Student: The target is a resolvase/invertase-type recombinase catalytic domain-containing protein from Zetaproteobacteria: MLRPAFTQHLADTLLAGKHVNLISPHGRGRRQTLLDLETLLDDVVVRKIDLKREQNKWQSWLEDTLILSVQVIVIIHNFDVYFRSTIELDLERLSQQNNLTFLCIVEHEITHNVYSVQSIILPL

The starting nanobody is: EVQLVESGGGLVRAGGSLRLSCAASLRTLPGIVTVVGWFRQDPGKEREFVAAIQWGTGFTSYPDSVKGRFTISKDNARNAVYLQMNNLKPEDTAVYYCAVIFIERYGNDRRIYWGQGTQVTVSS

The two are predicted to dock like this:
Amino acid sequence: MLRPAFTQHLADTLLAGKHVNLISPHGRGRRQTLLDLETLLDDVVVRKIDLKREQNKWQSWLEDTLILSVQVIVIIHNFDVYFRSTIELDLERLSQQNNLTFLCIVEHEITHNVYSVQSIILPL
Amino acid sequence: EVQLVESGGGLVRAGGSLRLSCAASLRTLPGIVTVVGWFRQDPGKEREFVAAIQWGTGFTSYPDSVKGRFTISKDNARNAVYLQMNNLKPEDTAVYYCAVIFIERYGNDRRIYWGQGTQVTVSS
């Protein structure tokens, strides 16, 4: 595990239901830390969305997951895109669900969040 | 396969309490989130979600109709799940089913195994 203490803290934060913006500056090797994180999220449903790669259905797909009444962690890659385009994903409404927790991956701090979030910087 | 054994149903006056038990032969499955829950059904109606607990994390969920009155819990040593039902009302009268739900951690597939049901009758 590349960053064991950091990764465990991130997992604990997400499992407690706290939304996180992970600020990952260029060249930090975040891929391995996210893979390690997923090994610590052992008993939760994980949904992965990449706002640069997938086109649509994110809203309905997440709403179908809500029917399960199970803890879900949603990892959103390239979250910087969310505010620059017409994305059909109502995070304000979805964040009101107590079983959904968002980990949003950004390169720079986001100042216009639509829900309460912790900003965490990926360490060196 | 999963074997489910329900018990604890019966007749109770309004305002009373009952405790349902569900013994299940569970085992941890890689890449699977395991949920144990209770559903209820009146004749001629669809099954209604009542309570759920995630086996690994202990995360619980309830609909508003039972919040504050019903509590789901688990006993890892006995592979058992309990539903404590307090302040029972006549509208709680139904057949109560234990269910084990296996949810793919990353996929959309789920499998549900149902118990035989136990009758709960609340008289006014």

Where do they meet?

Tutor: Numbering each chain sequentially, the binder's CDR3 follows the target's V45–R47 strand, while CDR2 meets target loops bearing D43, V70 and Q71. All structures and outcomes here are predictions, with no measurements behind them.

Student: What happens with binder mutations F to L at position 59, R to D at 105 and G to Y at 107?

Tutor: The modelled interaction gets much weaker, with no reliable pose. R105 originally hydrogen-bonds to the target backbone at E38 and L41; aspartate probably suits that acidic neighbourhood poorly.

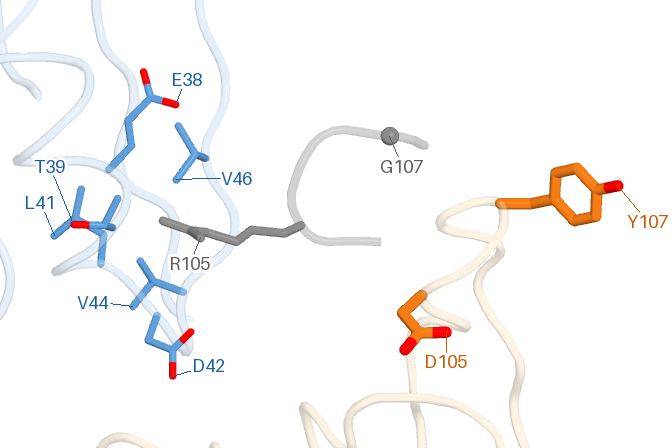
R to D at 105 and G to Y at 107 are overlaid on the earlier pose near target E38, L41 and V46 (old side chains gray, new orange, target blue). The close-ups each come from a single predicted structure, whose polar contacts are dashed; the description keeps to bonds found in a majority of the models.

Student: And Q to F at position 54, Y to H at 106 and N to W at 108?

Tutor: Predicted binding is far weaker, and placement uncertain. All three original residues hydrogen-bond to the target, and phenylalanine cannot replace Q54's bonds to the D43 and Q71 backbone.

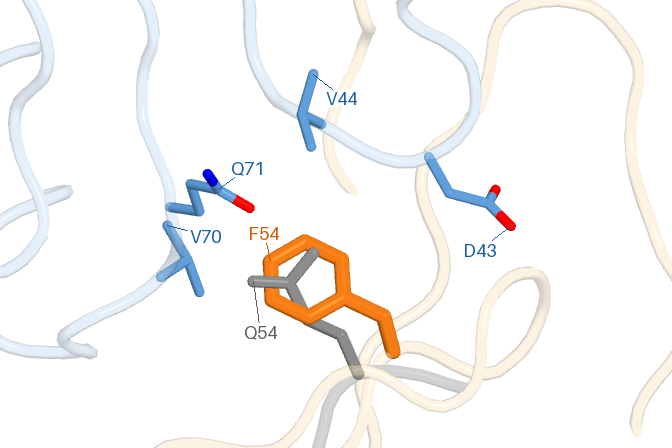
Q to F at 54 appears beside target D43 and Q71.

Student: G to H at position 56, with N to P at 108?

Tutor: The modelled interaction gets stronger, making this variant the incumbent, the design we build on. H56 rests against target D43, and P108 grazes target R47 and W61. Both positions lose hydrogen bonds, so the contacts don't readily explain the gain.

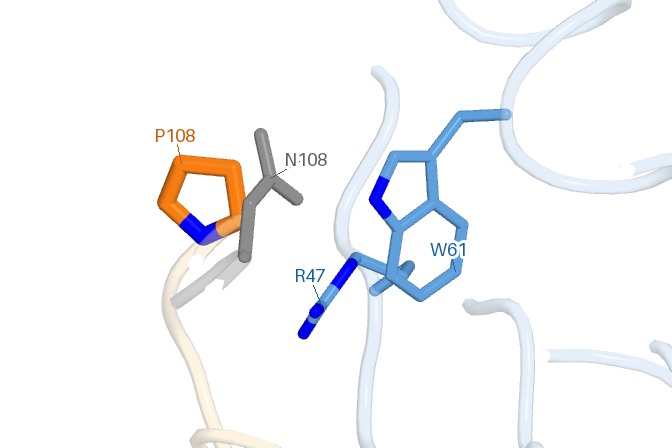
N to P at 108 appears beside target R47 and W61.

Student: H to N at position 56, I to K at 103 and R to N at 105?

Tutor: Much weaker in the model, with no dependable pose. I103 covers target V45 and V70, a greasy patch where lysine's charge is probably unwelcome.

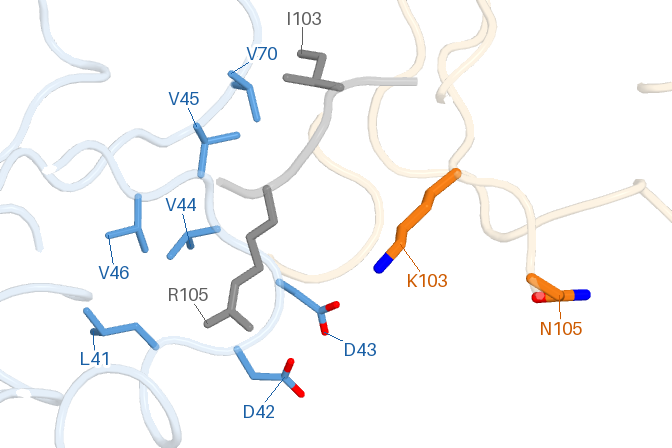
R to N at 105 and I to K at 103 are overlaid on the earlier pose near target V45 and V70.

Student: I to Y at position 101, plus R to Y at 105?

Tutor: Computed binding weakens sharply, leaving the pose unresolved. I101 only skims target L66 and S69, so losing R105's hydrogen bonds seems the likelier cause.

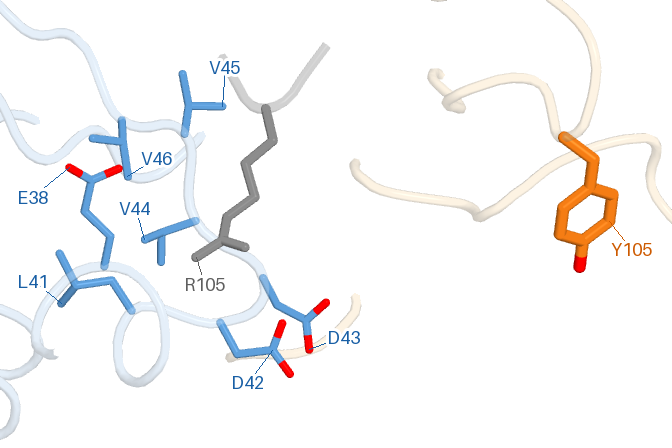
R to Y at 105 is overlaid on the earlier pose near target E38 and L41.

Student: What about F to R at position 59 and P to Y at 108?

Tutor: Predicted strength holds about level, so the incumbent stays. Y108 gains packing against target R47 and W61, while position 59 loses target V70, perhaps an even trade.

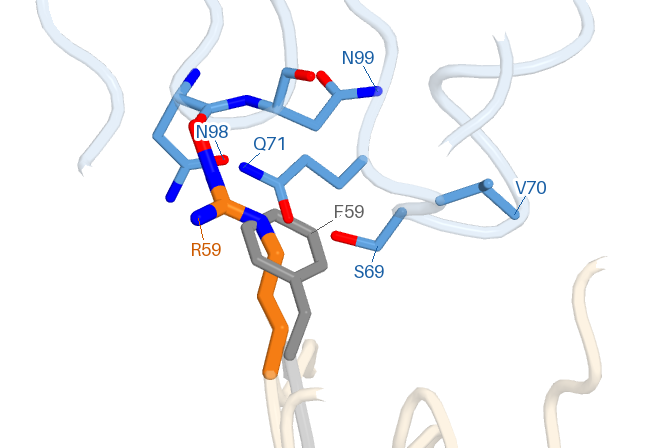
F to R at 59 appears with target V70, Q71 and N99.

Student: P to I at position 108, with R to E at 110?

Tutor: The modelled interaction becomes far weaker, without a trustworthy pose. R110 forms a salt bridge with target D64, which glutamate would probably repel.

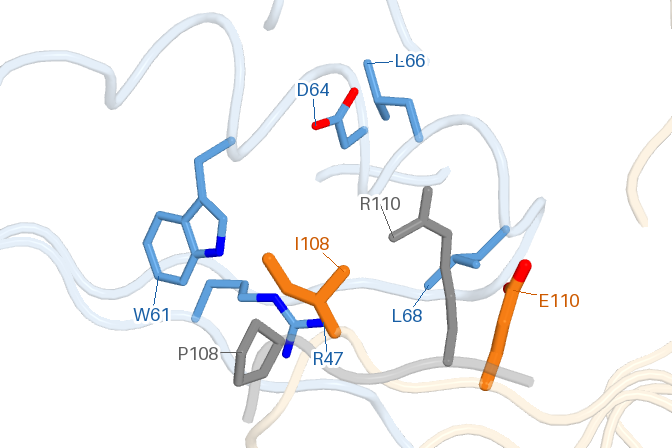
R to E at 110 and P to I at 108 appear near target W61 and D64.

Student: Q to H at position 54, R to Y at 105 and G to Y at 107?

Tutor: Expected binding drops steeply, and no clear pose emerges. The incumbent's G107 hydrogen-bonds through its backbone to target R47; two added rings might crowd that strand.

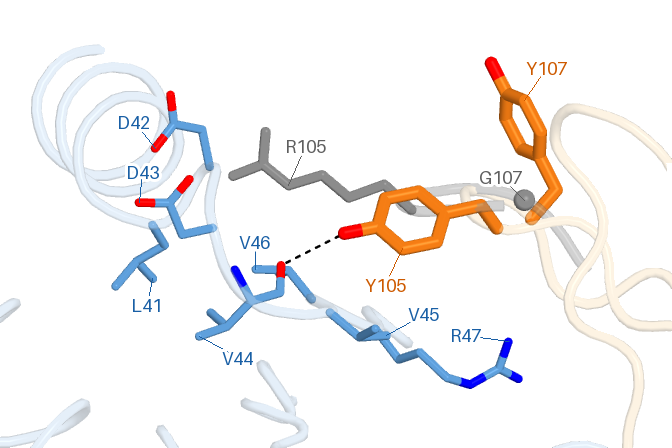
R to Y at 105 and G to Y at 107 appear by target V46 and R47.

Student: A to S at position 52, S to I at 61 and R to E at 111?

Tutor: The modelled interaction gets much stronger, and this becomes the incumbent. In CDR2, S52 adds a hydrogen bond to the target's S69 backbone, while I61 trades a bond to target L68 for packing against V70, Q71 and N99. Position 111 has no lasting contact either way, though no mutation is isolated.

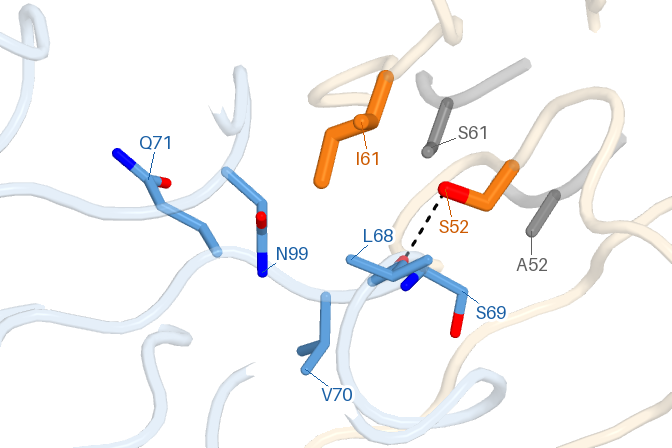
S to I at 61 and A to S at 52 appear with target S69, V70 and N99.

Student: I to F at position 61, and P to V at 108?

Tutor: That greatly weakens predicted binding. F61 meets target S69 and N98 instead of V70, Q71 and N99, suggesting a ring cannot fit isoleucine's niche. V108 merely brushes the target.

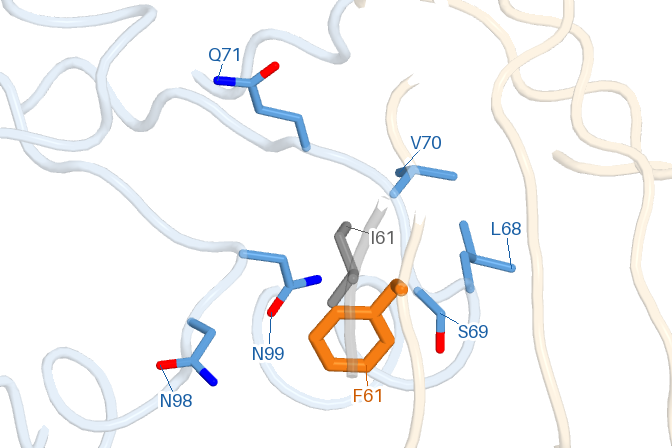
I to F at 61 appears among target S69, V70 and N98.

Student: Suppose we revert S to A at position 52, H to G at 56 and I to S at 61?

Tutor: The computed interaction is much weaker. Position 52 loses its bond to target S69, and position 61 its packing around target V70. The binder's E111 remains, so it apparently cannot sustain the gain itself.

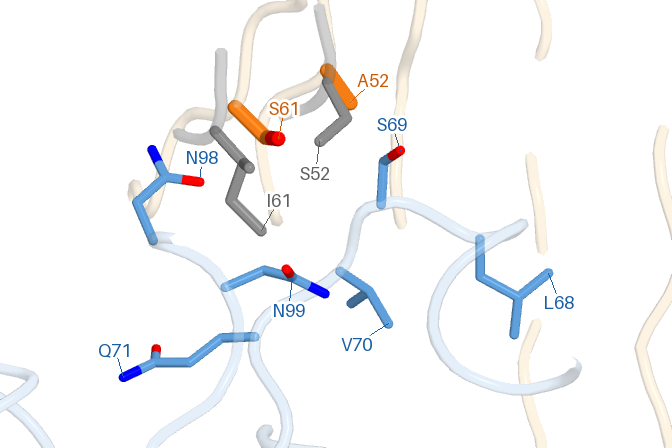
I to S at 61 and S to A at 52 appear near target S69 and V70.

Student: V to G at position 35, with Y to N at 106?

Tutor: Far weaker, by prediction. CDR1's position 35 loses target V70, and N106 hardly reaches target V46, where tyrosine packs. Both smaller residues probably leave hydrophobic surface uncovered.

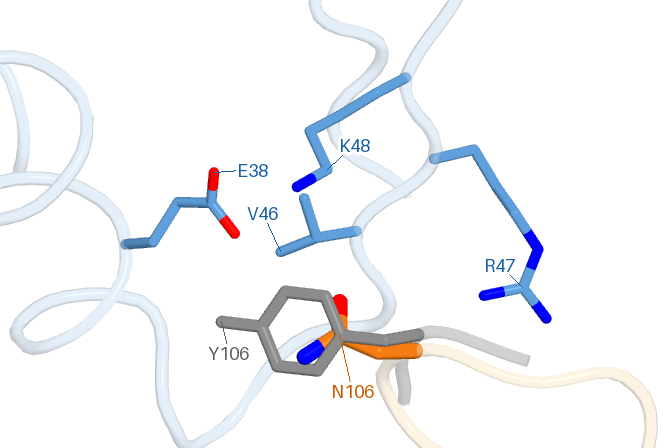
Y to N at 106 appears beside target E38 and V46.

Student: I to Y at position 61, and Y to W at 106?

Tutor: Modelled binding weakens greatly, with no credible pose. Larger rings may disrupt the incumbent's packing against target V70 and V46.

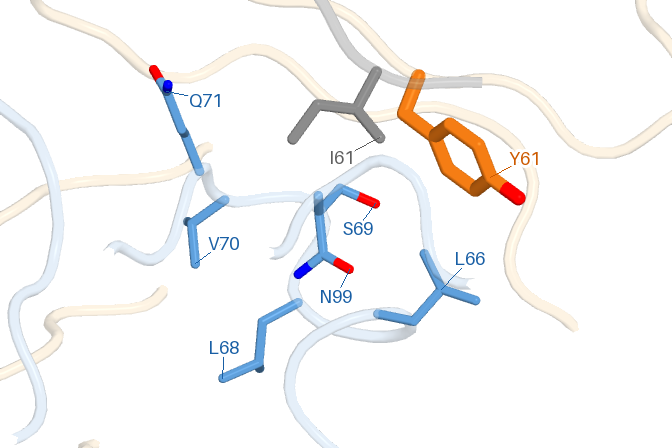
I to Y at 61 appears near target V70, Q71 and N99.

Student: How about I to T at position 112 alone?

Tutor: The modelled interaction gets much weaker. CDR3's I112 lies against target L66, which the smaller, polar threonine scarcely reaches, so that hydrophobic contact seems important.

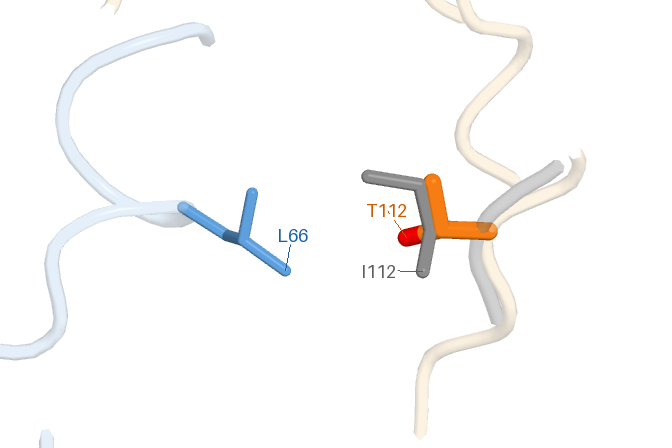
I to T at 112 appears beside target L66.

Student: And E to D at position 104?

Tutor: Predicted binding is essentially unchanged, and the incumbent keeps E104. Glutamate only grazes target V45 and R47; D104's backbone bond to R47 brings no evident benefit.

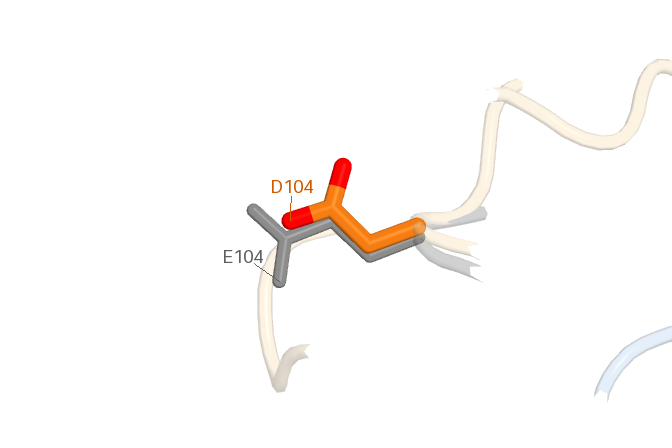
E to D at 104 appears with no target residue close enough to draw.

Student: I to V at position 103, with I to P at 112?

Tutor: Computed binding is far weaker. V103 keeps target V45 but loses V70, while P112 still meets target L66. Proline might distort the backbone, but this pair cannot separate the effects.

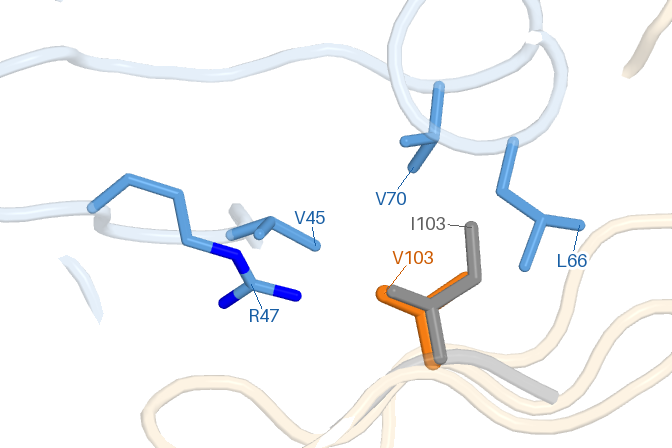
I to V at 103 appears near target V45 and V70.

Student: I to A at position 103, and R to E at 105?

Tutor: The predicted interaction weakens sharply. A103 loses target V70 and most contact with V45, while E105 brings negative charge close to target D42 and D43, probably causing repulsion.

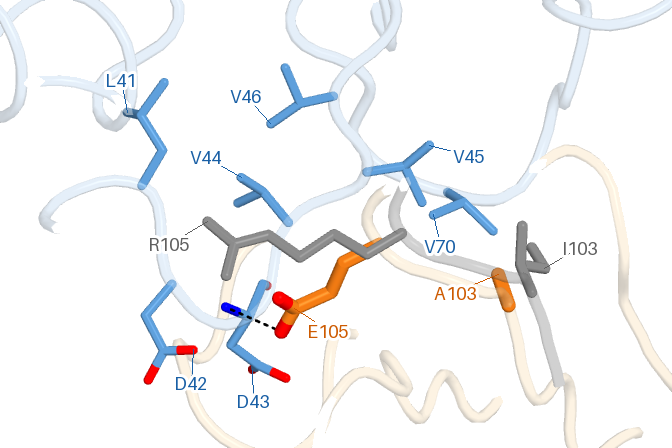
R to E at 105 and I to A at 103 appear with target D42, D43 and V45.

Student: I to V at position 103 by itself?

Tutor: The modelled interaction gets stronger, giving a new incumbent. Valine retains target V45 and V70 and adds W61, perhaps by seating more snugly. That points to proline at 112 as the problem in the earlier pair.

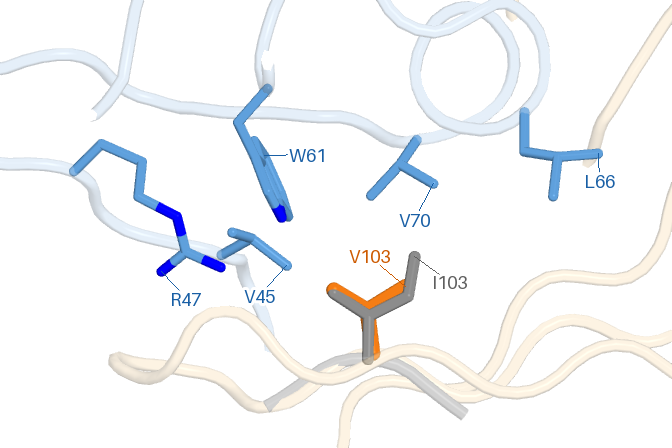
I to V at 103 appears among target V45, W61 and V70.

Student: Which design comes out best overall?

Tutor: This one, carrying S52, H56, I61, V103, P108 and E111, with predicted binding much stronger than at the start: EVQLVESGGGLVRAGGSLRLSCAASLRTLPGIVTVVGWFRQDPGKEREFVASIQWHTGFTIYPDSVKGRFTISKDNARNAVYLQMNNLKPEDTAVYYCAVIFVERYGPDREIYWGQGTQVTVSS

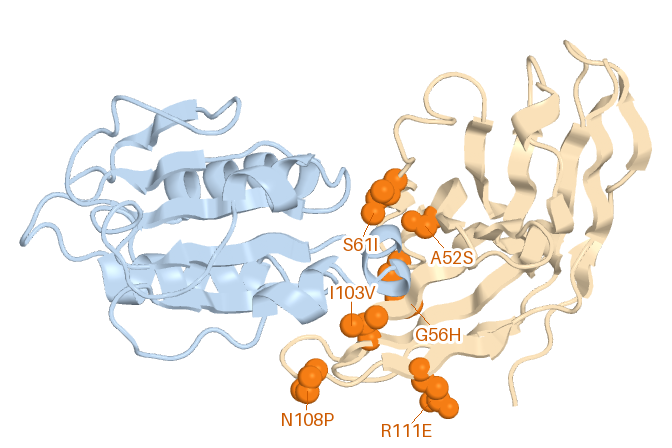
The final complex shows the target in pale blue, the binder in pale orange and mutated side chains as orange spheres.

Student: So what does this target want from a binder?

Tutor: The predictions favor branched hydrophobic side chains: valine at 103 against target V45, W61 and V70, isoleucine at 112 against target L66, and isoleucine at 61 against target V70, Q71 and N99. The binder's V35 and Y106 add packing.

They also favor hydrogen-bond donors facing the target backbone: S52, Q54 and R105. In the final model, the binder's R105 and R110 form salt bridges with target D42 and D64, respectively.

They disfavor acids at 105 or 110, aromatic rings at 61 or 107, lysine or alanine at 103, and threonine or proline at 112. Among these preferences, only valine at 103 and isoleucine over threonine at 112 rest on single mutations; the others are inferred from combined changes.